Nanobody substitutions at a helical site on a Deinococcus GSKIP domain protein

Target, a GSKIP domain-containing protein from Deinococcus: MAQLIPRYYAVNMNTARHFSDTRTEEGRVRFLLSDRCVQLVAEGPGWQHCSEHGSLHEATQLLAFLPQVPQQLYEESLHDLQRRLALERAA

Starting nanobody (VHH): EVQLVESGGGLVQPGGSLTLSCAASGSIANMDSYAWYRQAPGKKRELVAGIVSDGLKFYMDSVKGRFTISRDNAKNSVYLQMNSLRAEDTAVYYCAAHKQDYDLNIVIYWGQGTLVTVSS

The site was a mostly helical surface of the target, running from L56 to P67 and taking in L81, Q82, L85 and R89, along with H53 on a strand. In the starting design, the binder's S33, A35, L47, V52 and H98 gathered around target F65, while its S53 and Q100 hydrogen-bonded to target Q61. CDR3 reached across target H57 to Q82 and R89, setting L104 against a group of target leucines. Residues are numbered sequentially along each chain, not by an antibody scheme.

All structures and outcomes here came from computational prediction, with nothing measured in an assay. Each variant was made from, and compared with, the best design up to that point, called the reference.

V52L, in CDR2, ranked worse than the starting design. The valine had packed against target Q61, L62 and F65, and the leucine met the same residues. Its extra carbon brought no new partner, and the contacts alone did not explain the drop.

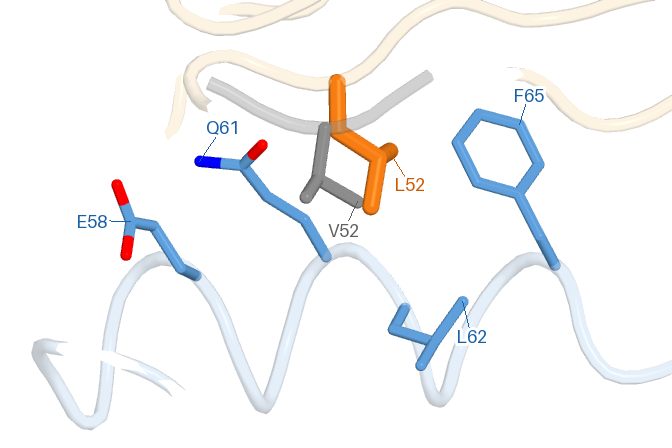
V52L beside target E58, Q61, L62 and F65, with the old side chain in gray, the new one in orange and target residues in blue. The close-ups each come from a single predicted structure, whose polar contacts are dashed; the text counts only contacts that most of the models share.

V52H scored far below the reference. The variant could not be placed on the target with confidence, so its contacts were unknown. A bulkier, polar ring may have been a poor match for the space beside target L62 and F65, where valine had offered a compact hydrocarbon surface.

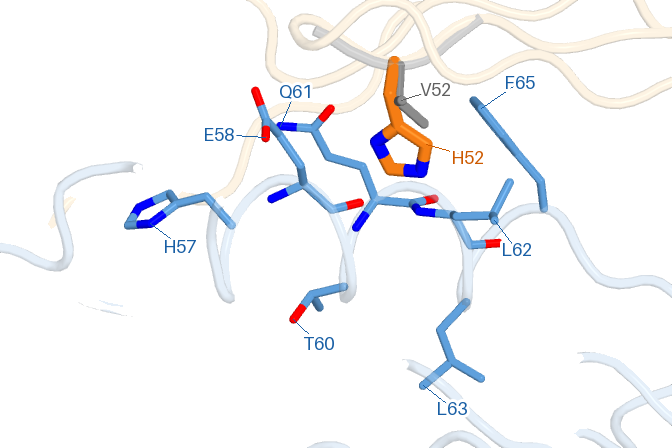
V52H laid onto the reference pose, with target residues including E58, Q61, L62 and F65.

S53L, at the next CDR2 position, was predicted to impair binding severely. The serine had hydrogen-bonded to target Q61 through both its backbone and its side chain. No reliable complex emerged with leucine, which has no hydroxyl for the side-chain bond and may also have crowded this close polar contact.

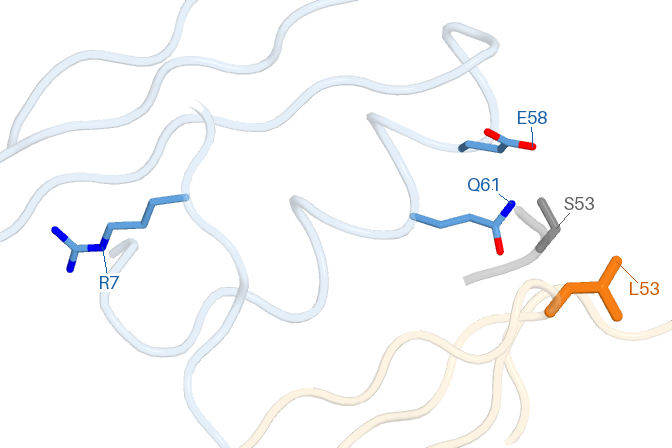
S53L with target R7, E58 and Q61.

With Q100H, in CDR3, predicted affinity was lower. Glutamine had lain against target H57 and formed hydrogen bonds to the H57 backbone and to Q61. Histidine rested on both residues but made neither bond. Binder D32 gained packing against the same target pair, which apparently did not make up for the amide's hydrogen bonds.

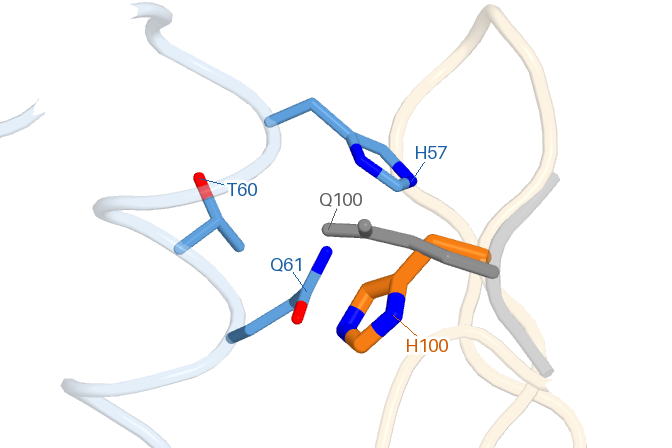
Q100H with target H57, T60 and Q61.

Q100T ranked worse as well. Threonine stayed against target H57 and bonded to it through its own backbone, but the bond to target Q61 was gone. Elsewhere, binder D32 picked up target Q61, binder V52 lost target L62, and the backbone bond to target Q82 passed from binder D103 to L104. Together, the substitutions at position 100 suggested that both the reach of glutamine and its amide mattered.

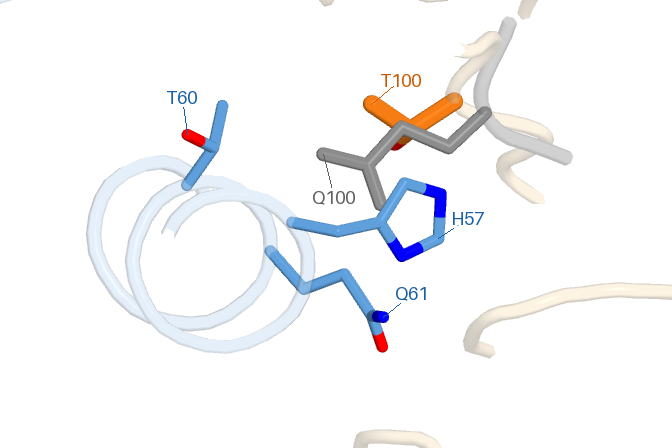
Q100T beside target H57, T60 and Q61.

G50Y, at the start of CDR2, ranked far worse than the reference. Glycine had only grazed target F65, and the tyrosine variant gave no trustworthy binding geometry. A light contact need not mean spare room: a large ring here may have competed with F65 for space or disturbed the binder residues around it.

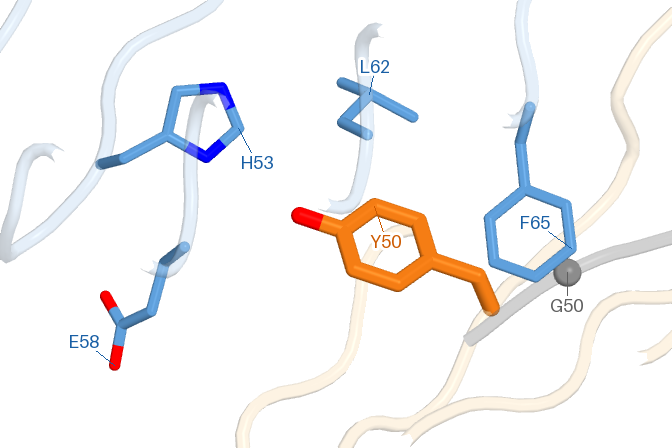
G50Y with target H53, E58, L62 and F65.

D54Y, in CDR2, scored below the reference. The aspartate had hydrogen-bonded to target H53 and sat against target E58 despite their shared negative charge. Tyrosine kept both contacts and removed the like-charge pairing. However, binder Q100 lost its hydrogen bonds to target H57 and Q61, and binder V52 lost target L62. These losses probably outweighed new packing of binder D32 on target Q61 and of binder Q100 on target T60.

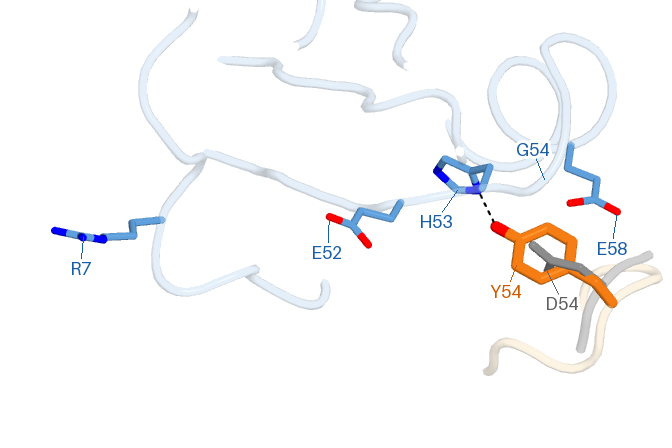
D54Y among target R7, E52, H53, G54 and E58.

For I51W, also in CDR2, predicted affinity was far lower. Isoleucine had made only marginal contact with target F65, and the variant's position on the target was uncertain. This residue usually points into the core of a nanobody, so tryptophan may have distorted the support for the loop.

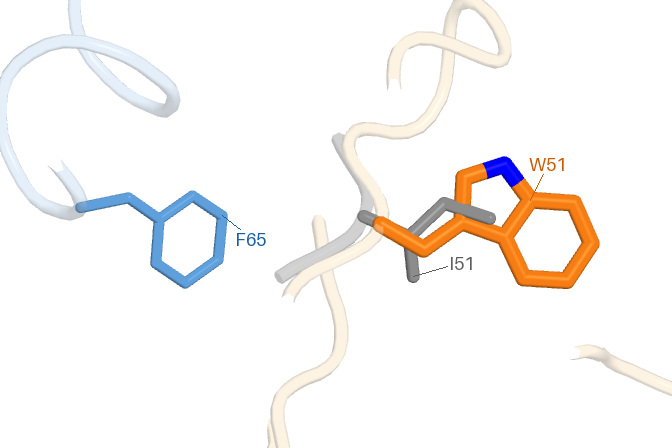
I51W shown with target F65.

Y102D, in CDR3, ranked about level with the reference and was not kept. Both residues hydrogen-bonded to target R89 through the backbone, an interaction that needs no particular side chain. The added negative charge formed no salt bridge with that arginine.

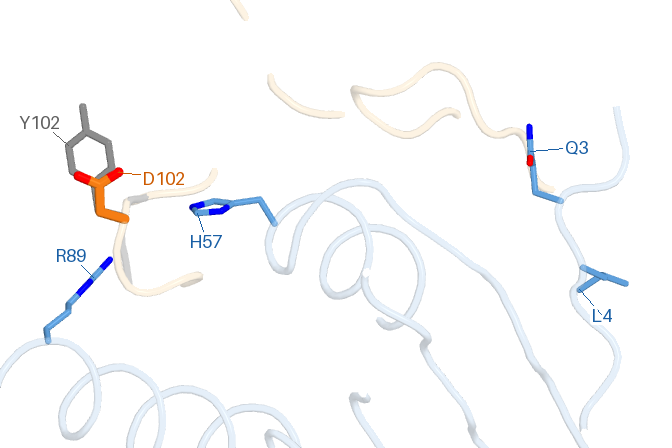
Y102D with target Q3, L4, H57 and R89.

D32H, in CDR1, was predicted to impair binding greatly. The aspartate had merely brushed target Q61, and the histidine variant had no dependable placement, so direct contacts did not account for an effect this large. The small acidic residue may have helped to hold the binder's loops in shape.

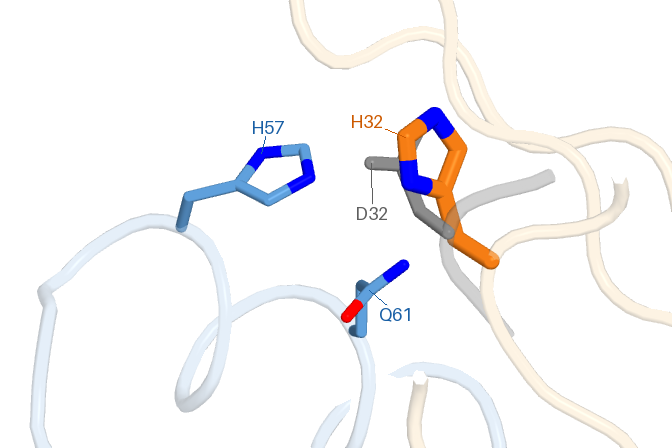
D32H near target H57 and Q61.

D103E, in CDR3, left predicted affinity essentially unchanged, and the reference stayed as it was. The longer acid kept the backbone hydrogen bond to target Q82 but lost the salt bridge to target R89, while binder Q100 gained a hydrogen bond to target T60. Either the salt bridge contributed little or the new bond offset its loss.

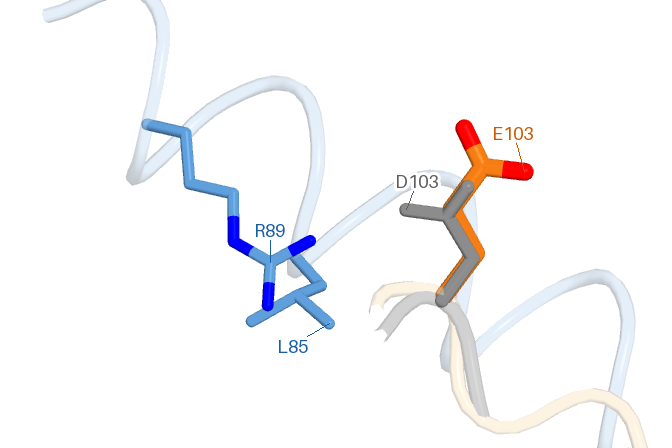
D103E beside target L85 and R89.

F58D, at the far end of CDR2, ranked worse. The phenylalanine ring had covered target L66 and P67, whereas aspartate scarcely reached them or the adjacent F65. Binder D32 gained contact with target Q61, but trading a broad nonpolar surface for a short, charged side chain probably left this hydrophobic patch poorly covered.

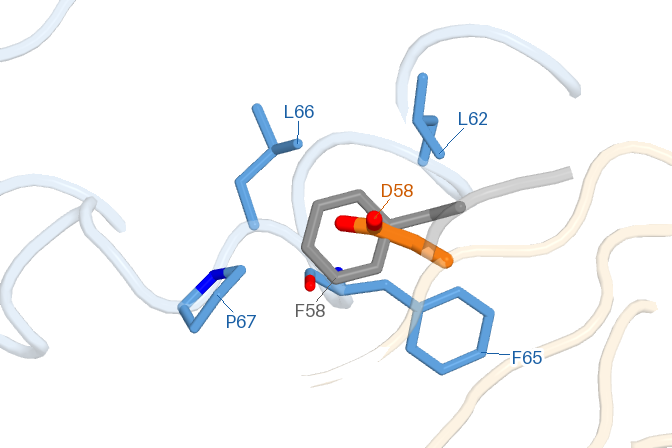
F58D with target L62, F65, L66 and P67.

H98L, in CDR3, scored far above the starting design and became the reference. Histidine had packed against target F65, and leucine contacted both F65 and Q61. The binder's framework also engaged more closely: Y37 met target F65 and hydrogen-bonded to its backbone, and L47 reached target P67. In exchange, binder V52 lost target F65 and binder F58 lost target P67. An aliphatic side chain probably suited the F65 ring better than polar histidine did, letting it settle against the framework.

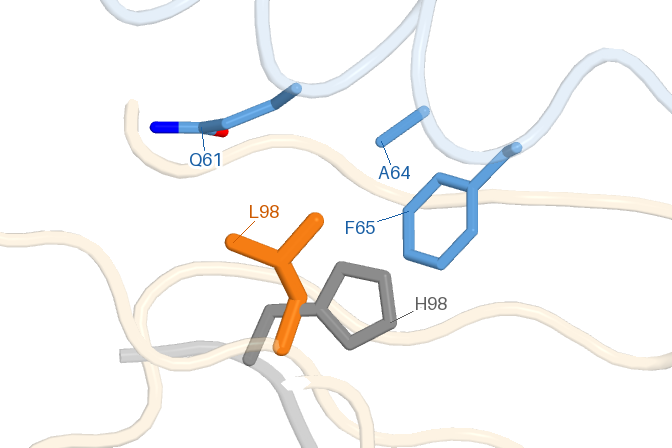
H98L with target Q61, A64 and F65.

D101E, made in CDR3 with H98L carried forward, ranked far worse. The aspartate had been only in glancing contact with target H57, and no convincing complex was predicted with glutamate. The contacts did not explain this result. Because the charge was unchanged, the shorter side chain may have been important to the conformation of CDR3.

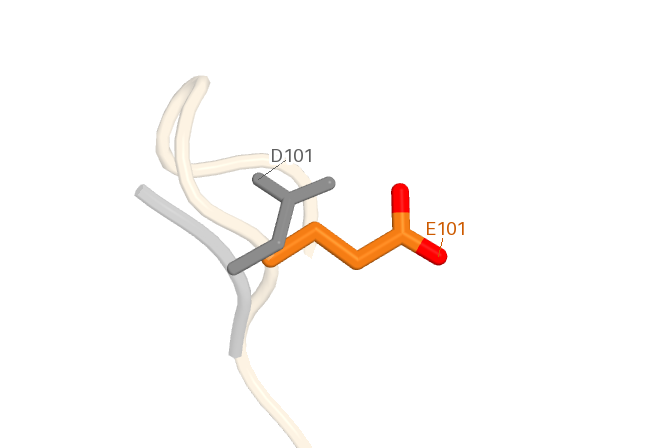
D101E in close-up, with no target residue near enough to be drawn.

V52L, this time on the H98L background, was predicted to improve binding, and H98L+V52L became the reference. With L98 present, valine had packed against only target E58 and Q61. Leucine kept those and extended to target L62 and F65. Binder S33 also gained a hydrogen bond to target Q61, and binder L104 gained packing on target L56. The same substitution had ranked worse alongside H98, when valine already reached L62 and F65. H98L therefore seems to have shifted the fit, leaving a gap that the longer side chain could fill.

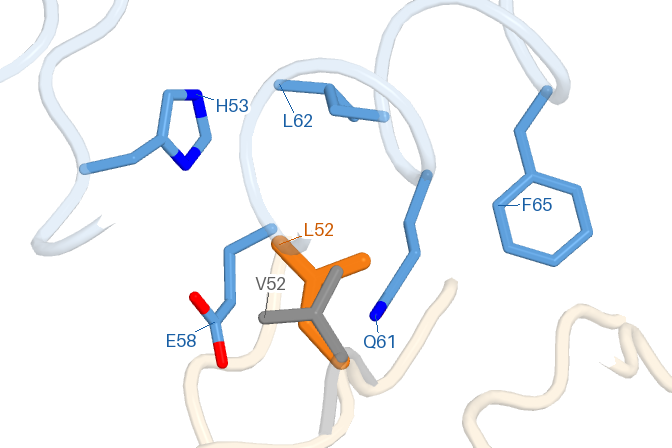
V52L with target H53, E58, Q61, L62 and F65.

D54R lowered predicted affinity relative to the new reference. It reversed the charge next to target E58, yet no salt bridge formed. Where aspartate had packed against E58, arginine only skimmed target G54, S55 and E58. Binder L52 lost its packing on target Q61 and L62, and binder S33 lost its bond to Q61, although binder Y102 gained one to target R89. As with tyrosine, a larger residue at position 54 appeared to unsettle more useful contacts than it supplied.

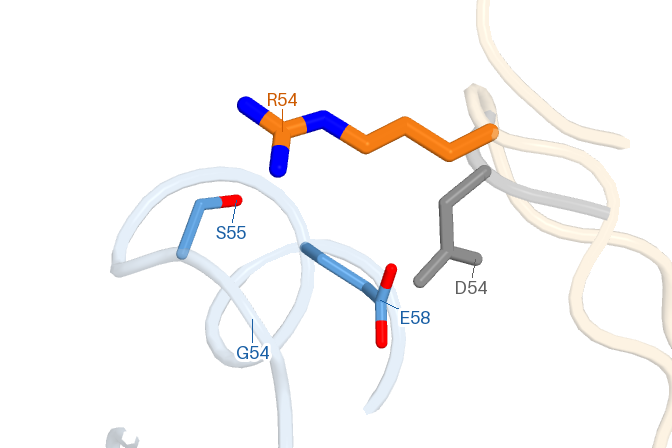
D54R near target G54, S55 and E58.

S53T scored below the reference. In this background the serine hydrogen-bonded to target E58 as well as Q61. Threonine preserved the side-chain and backbone bonds to Q61 but lost the one to E58, and a new backbone bond from binder D101 to target H57 did not appear to compensate. The added methyl group may have restricted how the hydroxyl could turn, consistent with the tight space inferred from S53L.

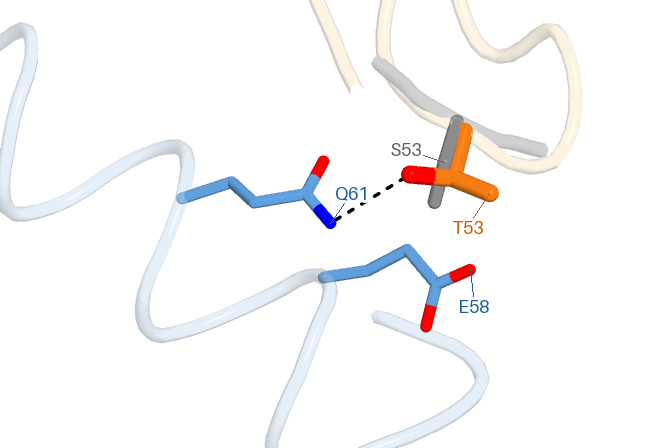
S53T beside target E58 and Q61.

L52Y ranked far worse than the reference. Leucine had fitted among target E58, Q61, L62 and F65, whereas the tyrosine variant could not be positioned reliably. Taken with V52H, this suggested that the position accepts branched aliphatic side chains much more readily than rigid rings bearing polar groups.

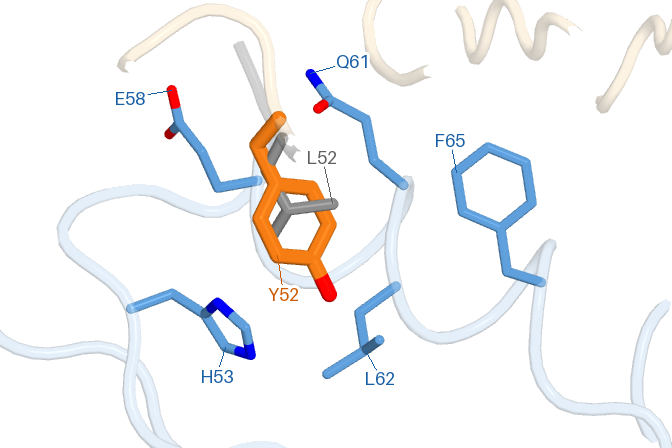
L52Y laid onto the reference pose, with target H53, E58, Q61, L62 and F65.

A96Y, at the base of CDR3, was predicted to impair binding. Alanine had hardly contacted target F65, and tyrosine packed directly against it. At the same time, binder Y37 lost both its packing on F65 and its hydrogen bond to the F65 backbone, and binder S33 lost its bond to target Q61. The new ring seems to have gained its contact by displacing a better set of interactions.

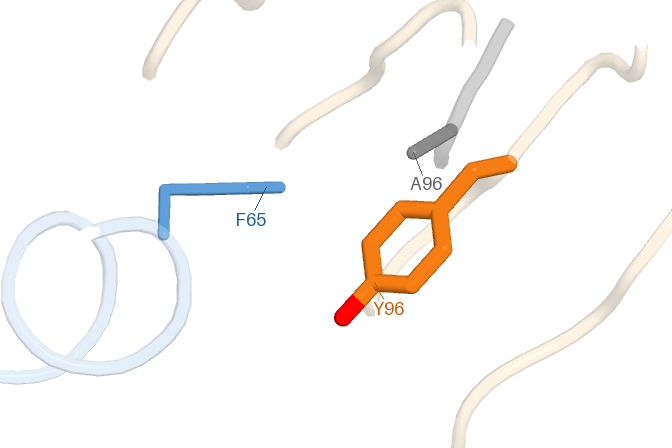
A96Y shown with target F65.

The best design overall was H98L+V52L, which ranked far better than the start and had a confidently predicted interface.

Its sequence: EVQLVESGGGLVQPGGSLTLSCAASGSIANMDSYAWYRQAPGKKRELVAGILSDGLKFYMDSVKGRFTISRDNAKNSVYLQMNSLRAEDTAVYYCAALKQDYDLNIVIYWGQGTLVTVSS

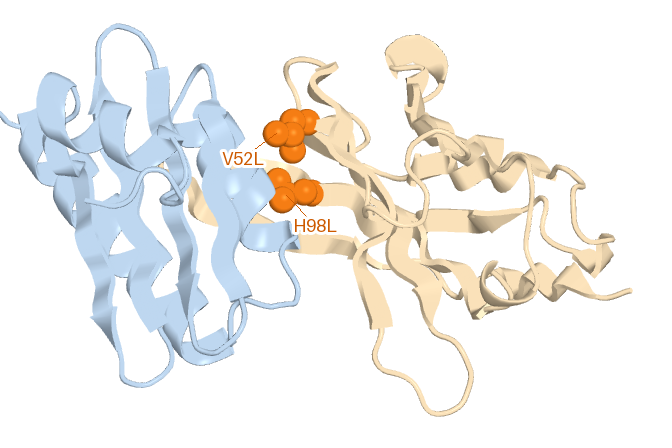
The whole final complex, with the target in pale blue, the binder in pale orange and the side chains of H98L+V52L as orange spheres.

The predictions favored a binder that enclosed target F65 in a close-fitting, largely nonpolar pocket. In the final design, binder S33, A35, Y37, L47, L52, F58 and L98 lined that pocket, with framework Y37 also bonding to the F65 backbone. Leucine at 98 gave the large gain, and leucine at 52 was preferred to valine only once L98 was present, so the two positions are best chosen together. Phenylalanine was preferred to aspartate at 58, and the small residues at 50 and 96 were preferred to tyrosine.

Around target H57, E58 and Q61, the predictions favored well-placed hydrogen bonds from serine at binder position 53 and glutamine at 100, joined in the final design by S33. Aspartate at 54 outranked both larger replacements despite lying near target E58. Further along CDR3, L104 lay against target L56, H57, L81 and L85, N105 bonded to target Q82, and I106 and I108 covered target A64, although none of these binder positions was varied. Positions 102 and 103, which bonded to the target through their backbones, each tolerated the one substitution tried in the starting design.

The changes the predictions disfavored most were polar rings at binder position 52, much more bulk at 50, 51 or 53, and the substitutions D32H and D101E, even though those aspartates had little contact with the target. What ranked best against this site was moderately sized aliphatic packing around target F65, with the polar contacts to target Q61 and the residues that probably shape the loops left intact.